User: A tyrosine juts from a loop of my target, a Tfx C-terminal domain-containing DNA binding protein from Halobacteria, and my nanobody is modelled against it.

Target: MSRANVSSVEASARDNVERAKETVAFAEALSAPVRVEIPAGTDLYDAPQRVYDACDEAGVKVSQTAPDLMKTIGERAGDAVYGREVRERLLVTVAADGRIRVR

Starting nanobody: QVQLQESGGGLVEAGGSLRLSCLGSGLISSFDSVGWFRQAPGKEREFVASILFDIGLTNYADSVKGRFTISRDNAKNTVYLQMSSLKPEDTAVYYCAGKRFGEPPVWGQGTQVTVSS

Predicted structure:
């Protein structure tokens, strides 16, 4: 079959890929994570409230309980947390689906 | 106030193990947490491990992860530091410290750990 037919199929496939990329990028922008700073010197027991407050303002639901958040934050912070004290500033991010990251 | 006393230090060959104990003169659970710190000659005191009692959260310095384990025995009023795969770099005076949030720590007297090559 002719090269023109192959080129037309390839052009259509590229257009579909570009539309999909644009749709994914738009969805990701709408799903940007909530960023929560937890300063050095913070009581670990107060960290969940900082997360809840920021997520409430952003309209993001957090299903984890306060004890679960404390444990998640403390575990992922490594030696930036010891005992009940946040020793180093933490950046907690909460995705639209509720996934938590700590850096 | 509760006072803390470390024990279990000593001389051990590289690759060996030791268990340190931190005993309280009163209820060690009156602290929020207990931590282990160490100080080698000519160096600053550094964090080793901690346990937060209410939720059982443990944290470790990177240099000891996978080799050291902190634990608590409420019945014996004691916090332990199990040290394994010891290296000469682990040679130091080891201190336990009891901490309540917002208050200064209460330090033990220290126990010497010496790891020979």
């Amino acid at each position: 079959m002719s090269r023109a037919n192959v080129s037309s199929v390839e052009a259509s496939a590229r257009d579909n890929v570009e539309r999909a990329k644009e749709t994914v990028a738009f969805a990701e922008a709408l799903s940007a994570p909530v960023r929560v700073e937890i300063p050095a010197g913070t009581d670990l027991y107060d960290a969940p409230q900082r997360v809840y407050d920021a997520c409430d303002e952003a309209g993001v639901k957090v299903s984890q309980t306060a004890p679960d958040l404390m444990k998640t934050i403390g575990e992922r912070a490594g030696d930036a947390v010891y005992g009940r004290e946040v020793r180093e500033r933490l950046l907690v991010t909460v995705a639209a689906d509720g996934r938590i990251r700590v850096r | 106030q509760v006072q803390l006393q470390e024990s279990g230090g000593g001389l051990v060959e590289a690759g060996g193990s030791l268990r340190l104990s931190c005993l309280g003169s009163g209820l060690i659970s009156s602290f929020d947490s207990v931590g282990w710190f160490r100080q080698a000659p000519g160096k600053e005191r550094e964090f080793v491990a901690s346990i937060l009692f209410d939720i059982g959260l443990t944290n470790y310095a990177d240099s000891v992860k996978g080799r050291f384990t902190i634990s608590r025995d409420n019945a014996k009023n004691t916090v332990y530091l199990q040290m394994s795969s010891l290296k000469p770099e682990d040679t130091a005076v080891y201190y336990c410290a009891g901490k309540r949030f917002g208050e200064p720590p209460v330090w033990g007297q220290g126990t010497q750990v010496t790891v020979s090559s």

How do they meet?

Reply: All structures and binding effects here are computed, not measured, and numbering is sequential along each chain. That tyrosine, target Tyr82, lies against the binder's framework Phe37 and Phe47. CDR2 reaches the target's helices, while binder Asp32 and Lys99 form salt bridges with target Arg84 and Glu85, respectively.

User: Every change is to the binder, and the start is the first working design. Phe101 in CDR3 rests on target Thr42, Asp43, Arg84 and Glu85. Assume F101H is introduced. Is binding predicted to drop?

Reply: Yes, sharply, and no reliable pose emerges. Histidine's smaller, more polar ring probably covers this patch less well.

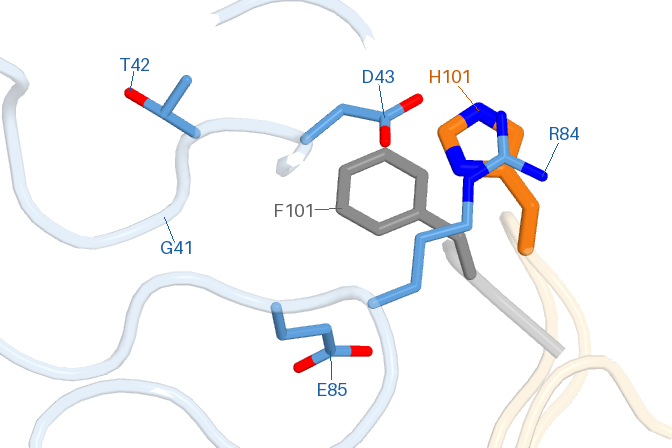
F101H beside target Thr42, Asp43, Arg84 and Glu85, with the old side chain gray, the new one orange and the target blue. The close-ups each come from a single predicted structure, whose polar contacts are dashed; only those that persist from model to model count as bonds in the text.

User: Asp32 in CDR1 pairs with target Arg84. What is the expected outcome of D32L together with F101Y?

Reply: Probably much weaker binding, with no dependable placement. Leucine cannot form the salt bridge and tyrosine adds a hydroxyl, so either could be responsible.

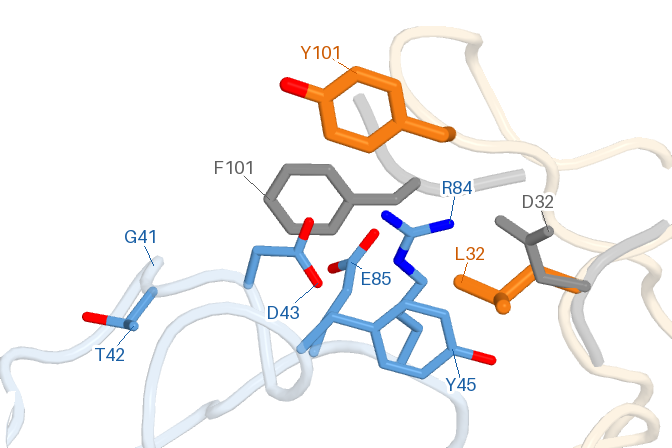
D32L and F101Y near target Asp43, Arg84 and Glu85.

User: Ile55 in CDR2 leans on target Met70 and Lys71. Claim: I55V and the working design bind about equally. True or false?

Reply: False; the variant is predicted to bind far worse, and its position is uncertain. One carbon shorter, valine may not reach those long side chains.

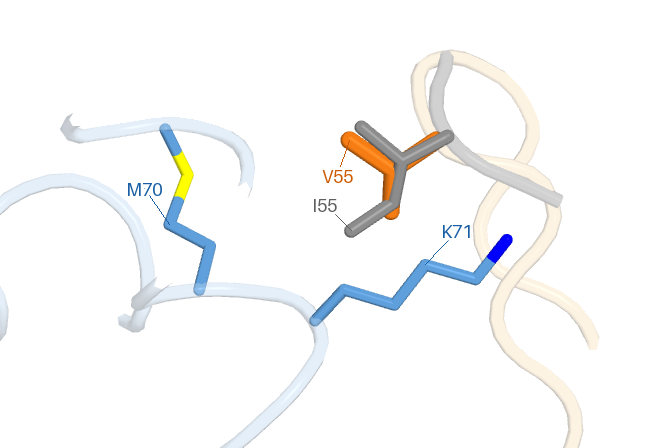
I55V with target Met70 and Lys71.

User: Any predicted penalty from F101W, on the patch spanning target Thr42 to Glu85?

Reply: None; it's a bonus, and this becomes the working design. Tryptophan contacts target Asp43, Arg84 and Glu85, although the Thr42 contact and binder Lys99's salt bridge lapse. Its broad ring may compensate by covering the nonpolar stems of the charged side chains.

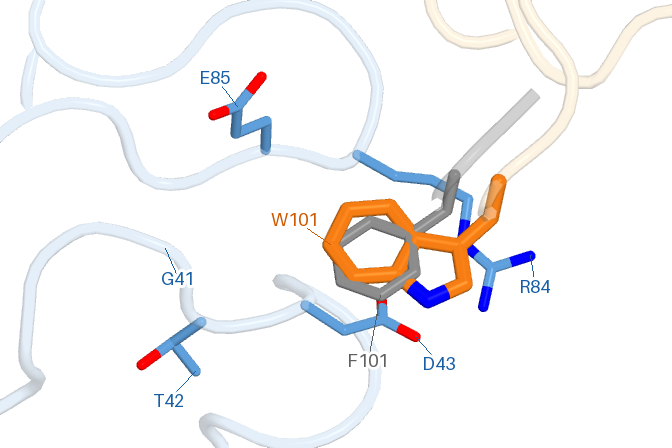
F101W among target Asp43, Arg84 and Glu85.

User: Ser50 in CDR2 touches target Tyr82 and hydrogen-bonds to the Gly83 backbone. Tell me whether S50A, with W101R replacing the new ring, improves affinity.

Reply: No, predicted affinity plunges, leaving no credible pose. Alanine lacks the hydroxyl, and arginine puts positive charge near target Arg84, but their effects cannot be separated.

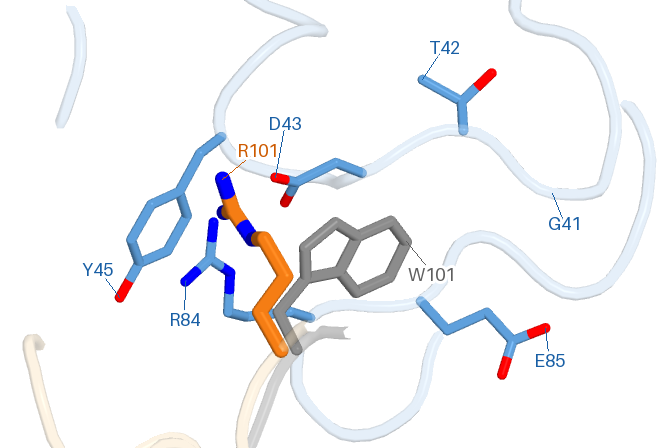
W101R near target Asp43, Arg84 and Glu85.

User: Leu52 in CDR2 contacts target Tyr45, Gly83 and Arg84, and Ile55 contacts Met70 and Lys71. Assume L52V and I55W are introduced. Is binding predicted to drop?

Reply: Yes, and the binder relocates. Val52 meets target Ser31 and Pro33, while Trp55 lies on Pro33, Thr93 to Ala95, and Arg99 to Arg101. Shrinking one side chain while enlarging the other may spoil the original fit.

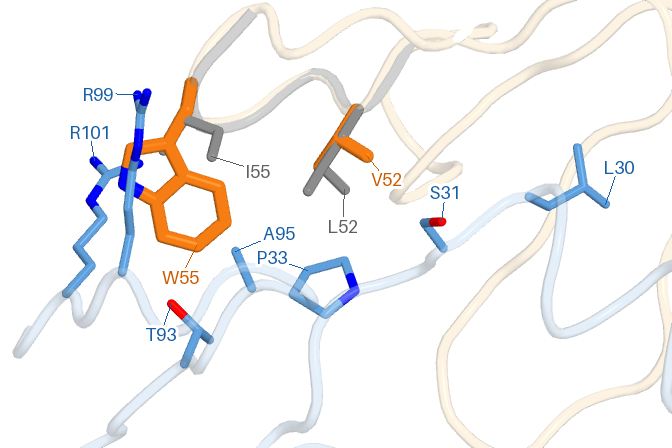
L52V and I55W with target Ser31, Pro33, Thr93 and Arg99.

User: Trp101 still covers target Asp43, Arg84 and Glu85. What is the expected outcome of W101Y alone?

Reply: Probably greatly diminished binding, without a settled pose. Being aromatic seems insufficient here; the hydroxyl may be buried without a partner.

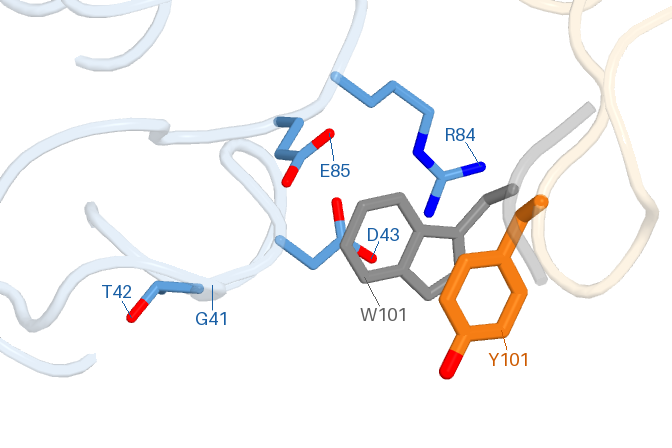
W101Y beside target Asp43, Arg84 and Glu85.

User: Leu57 in CDR2 lies along the target helix at Gly74 and Glu75. Claim: L57Y leaves binding about equal. True or false?

Reply: False; predicted binding is far worse, with no trustworthy placement. Glycine allows a close approach to the helix, which a long, rigid ring may obstruct.

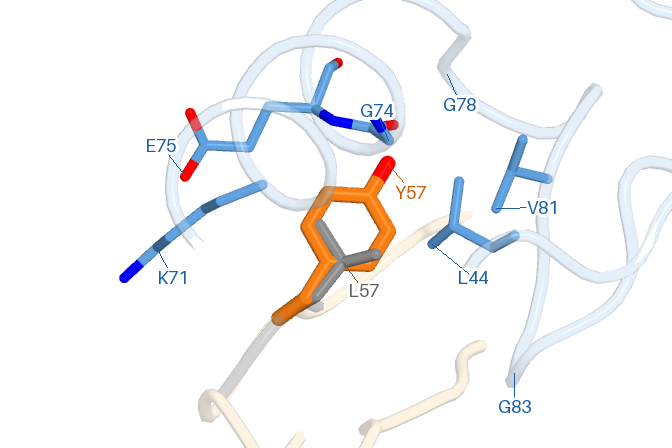
L57Y with target Lys71, Gly74 and Glu75.

User: Any predicted penalty from L52H, where leucine meets target Tyr45, Gly83 and Arg84?

Reply: Yes, a heavy one, and the pose is unresolved. A flat, polar ring probably fills this space less well than leucine.

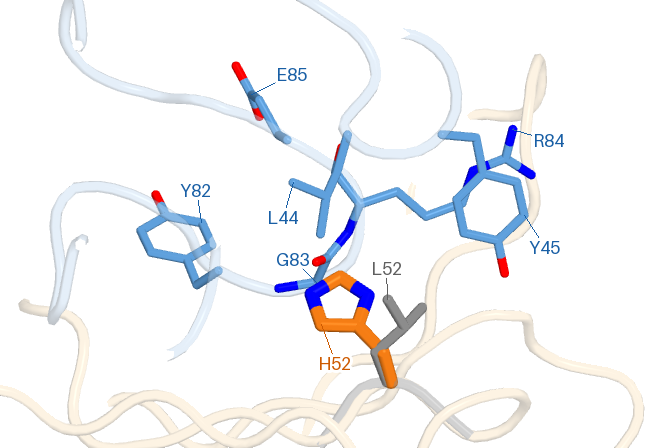
L52H among target Tyr45, Gly83 and Arg84.

User: Does L57G, removing the side chain against target Gly74 and Glu75, improve affinity?

Reply: No, predicted affinity drops steeply, and no firm pose appears. Glycine gives up the packing and may loosen the loop. Alongside L57Y, this suggests a medium-sized side chain fits best.

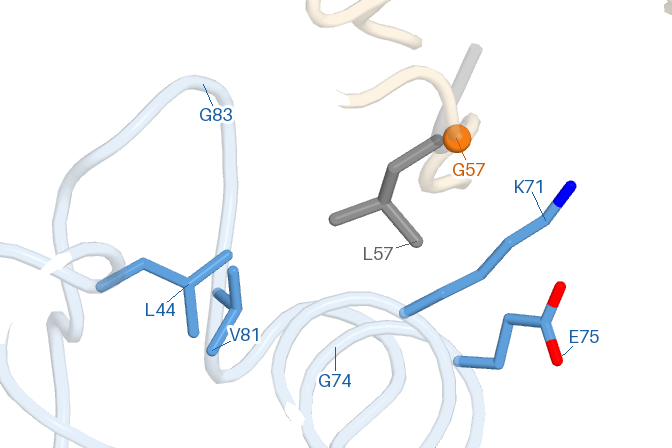
L57G beside target Gly74 and Glu75.

User: Asp32 pairs with target Arg84, while Asn59 in CDR2 hydrogen-bonds to the backbone of target Gly74 and Gly78 and touches Val81. Assume D32E and N59S are introduced. Is binding predicted to drop?

Reply: Yes, greatly, with the binder's position in doubt. Glutamate keeps the charge but could overshoot, and serine could fall short of the backbone. Neither is isolated.

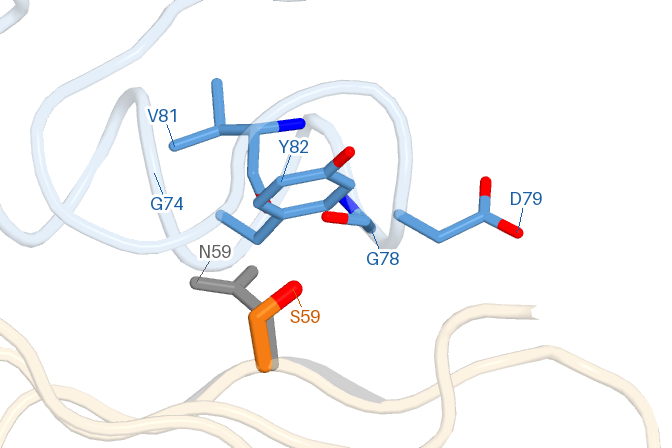
N59S near target Gly74, Gly78 and Val81.

User: Gly56 in CDR2 has no steady contact, and Asn59 holds that same backbone. What is the expected outcome of G56Y with N59K?

Reply: Probably improved binding, and both carry into the working design. Tyr56 only grazes target Lys71, while Lys59 hydrogen-bonds to the backbone of Gly74, Gly78 and Val81. Its positive tip plausibly suits carbonyl oxygens at the helix's end.

Binder Asp54 gains packing on target Tyr45, and binder Asp62 no longer sits near the like-charged target Asp79. Binder Phe47 loses its Asp79 contact, and Ser50 its hydrogen bond. Neither change can take sole credit.

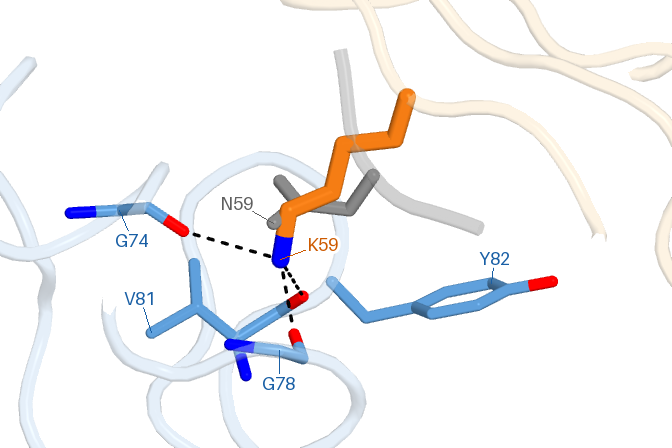
N59K with target Gly74, Gly78 and Val81.

User: Trp101 now touches target Thr42, Asp43, Arg84 and Glu85. Claim: reverting it with W101F leaves binding about equal. True or false?

Reply: False; the variant is predicted to bind better and becomes the working design. Phenylalanine keeps all four contacts. Binder Lys99 regains its salt bridge to target Glu85 and packs against Tyr82, and binder Gly102's backbone hydrogen-bonds to Glu85. The smaller ring may let CDR3 settle closer. Since tryptophan was favored earlier, the preference seems to depend on the surrounding sequence.

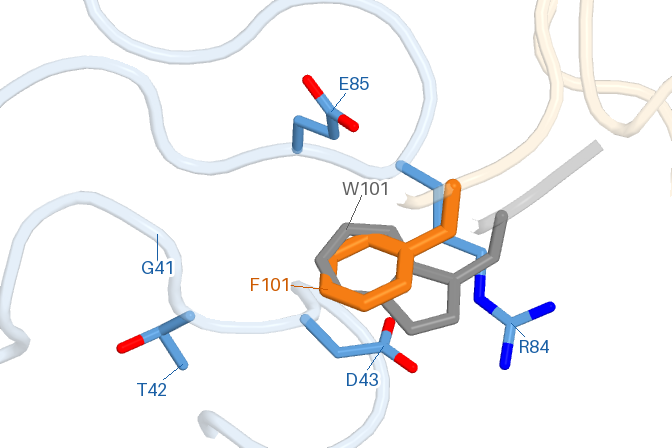
W101F among target Thr42, Asp43, Arg84 and Glu85.

User: Tyr56 just brushes target Lys71. Any predicted penalty from Y56K?

Reply: Yes, a large one, with no convincing pose. So faint a contact does not explain it, though repulsion from target Lys71 is possible.

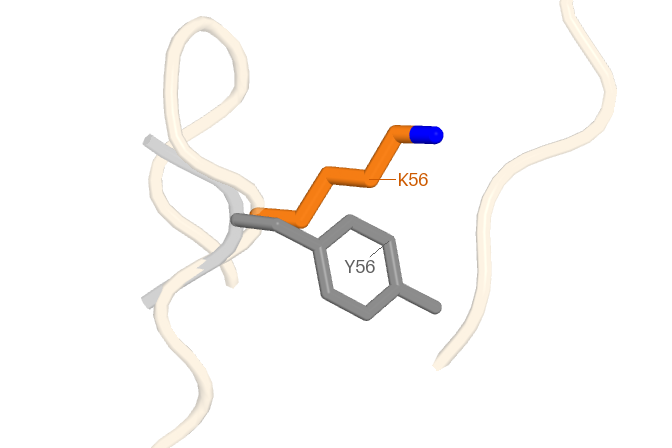
Y56K, with no target residue close enough to be drawn.

User: Ser50 now skims target Tyr82, and Phe101 covers its four-residue patch. Does S50Y with F101K improve affinity?

Reply: No, predicted affinity falls a long way, and the placement is unreliable. Tyrosine may crowd target Tyr82, or lysine may be a poor substitute for the ring.

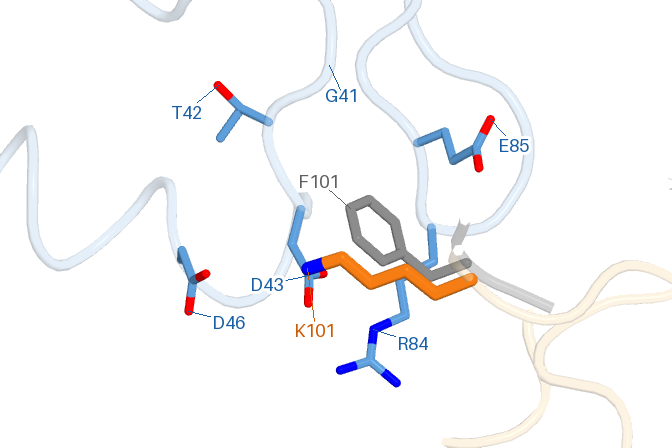
F101K near target Asp43, Arg84 and Glu85.

User: Val34 in CDR1 lightly touches target Tyr82, while Lys99 in CDR3 packs against it and pairs with Glu85. Assume V34F and K99Y are introduced. Is binding predicted to drop?

Reply: Yes, markedly, with no clear pose. The salt bridge becomes impossible, and two added rings may overfill the space around target Tyr82. Their shares are unknown.

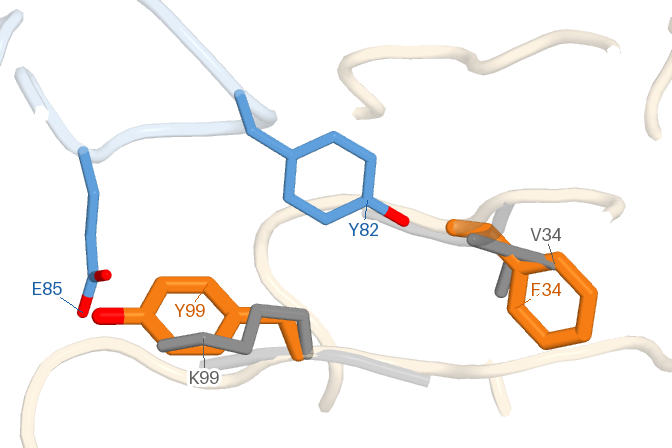
V34F and K99Y with target Tyr82 and Glu85.

User: Ile55 still rests on target Met70 and Lys71. What is the expected outcome of I55T?

Reply: Probably much weaker binding, with an uncertain pose. Threonine is short like valine and polar too, suggesting this spot needs isoleucine's nonpolar reach.

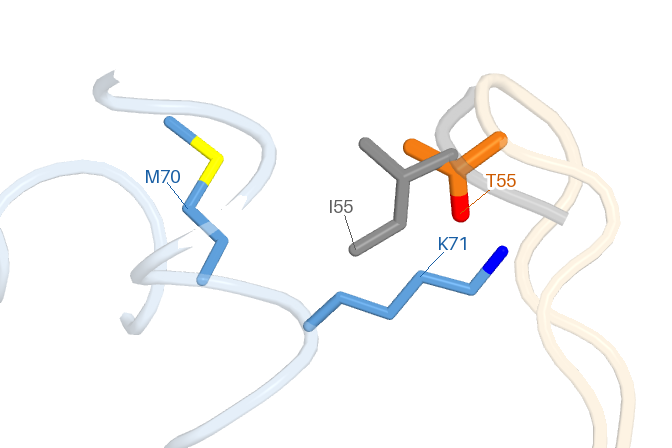
I55T beside target Met70 and Lys71.

User: Lys59 bonds to the backbone of target Gly74, Gly78 and Val81, and Gly102's backbone bonds to Glu85. Claim: K59I with G102L leaves binding about equal. True or false?

Reply: False; predicted binding is far worse, and no pose is dependable. Isoleucine's side chain cannot donate hydrogen bonds, and leucine may distort CDR3. Either could account for it.

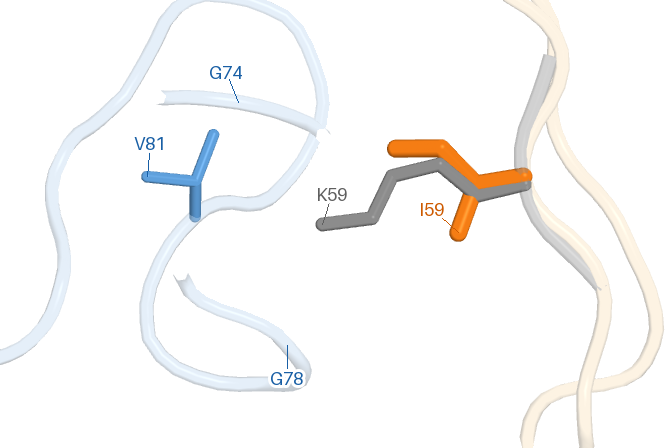
K59I near target Gly74, Gly78 and Val81.

User: Which design comes out best overall?

Reply: The one carrying G56Y and N59K, with Phe101 restored. It is predicted to bind far better than the start, though its interface is modelled with only moderate confidence.

Best design: QVQLQESGGGLVEAGGSLRLSCLGSGLISSFDSVGWFRQAPGKEREFVASILFDIYLTKYADSVKGRFTISRDNAKNTVYLQMSSLKPEDTAVYYCAGKRFGEPPVWGQGTQVTVSS

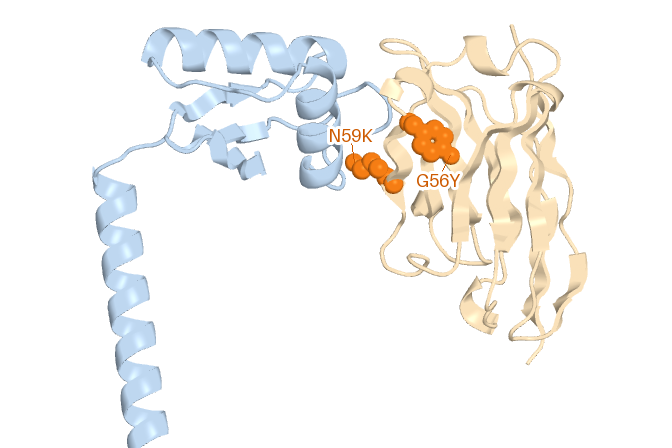
The whole final complex, target pale blue and binder pale orange, with side chains that differ from the start as orange spheres.

User: So what does this target want from a binder?

Reply: The predictions favor a hydrophobic ring at binder position 101, over target Thr42, Asp43, Arg84 and Glu85, with phenylalanine preferred in the final setting. They favor medium aliphatic side chains in CDR2: Leu52 on target Gly83 and Arg84, Ile55 on Met70 and Lys71, and Leu57 on Gly74 and Glu75. Lys59 supplies hydrogen bonds to exposed target backbone and is favored in combination with Tyr56.

The best design also keeps binder Asp32 and Lys99 paired with target Arg84 and Glu85, Asp54 bonded to Tyr45, Gly102's backbone bonded to Glu85, and Phe37 and Phe47 against Tyr82, though none of these is probed alone.

The predictions disfavor histidine or tyrosine at binder position 101, histidine at 52, shorter side chains at 55, lysine at 56, and either a bulky ring or glycine at 57. Positive charge at 101 and added bulk around target Tyr82 also fare poorly, but appear only in paired changes.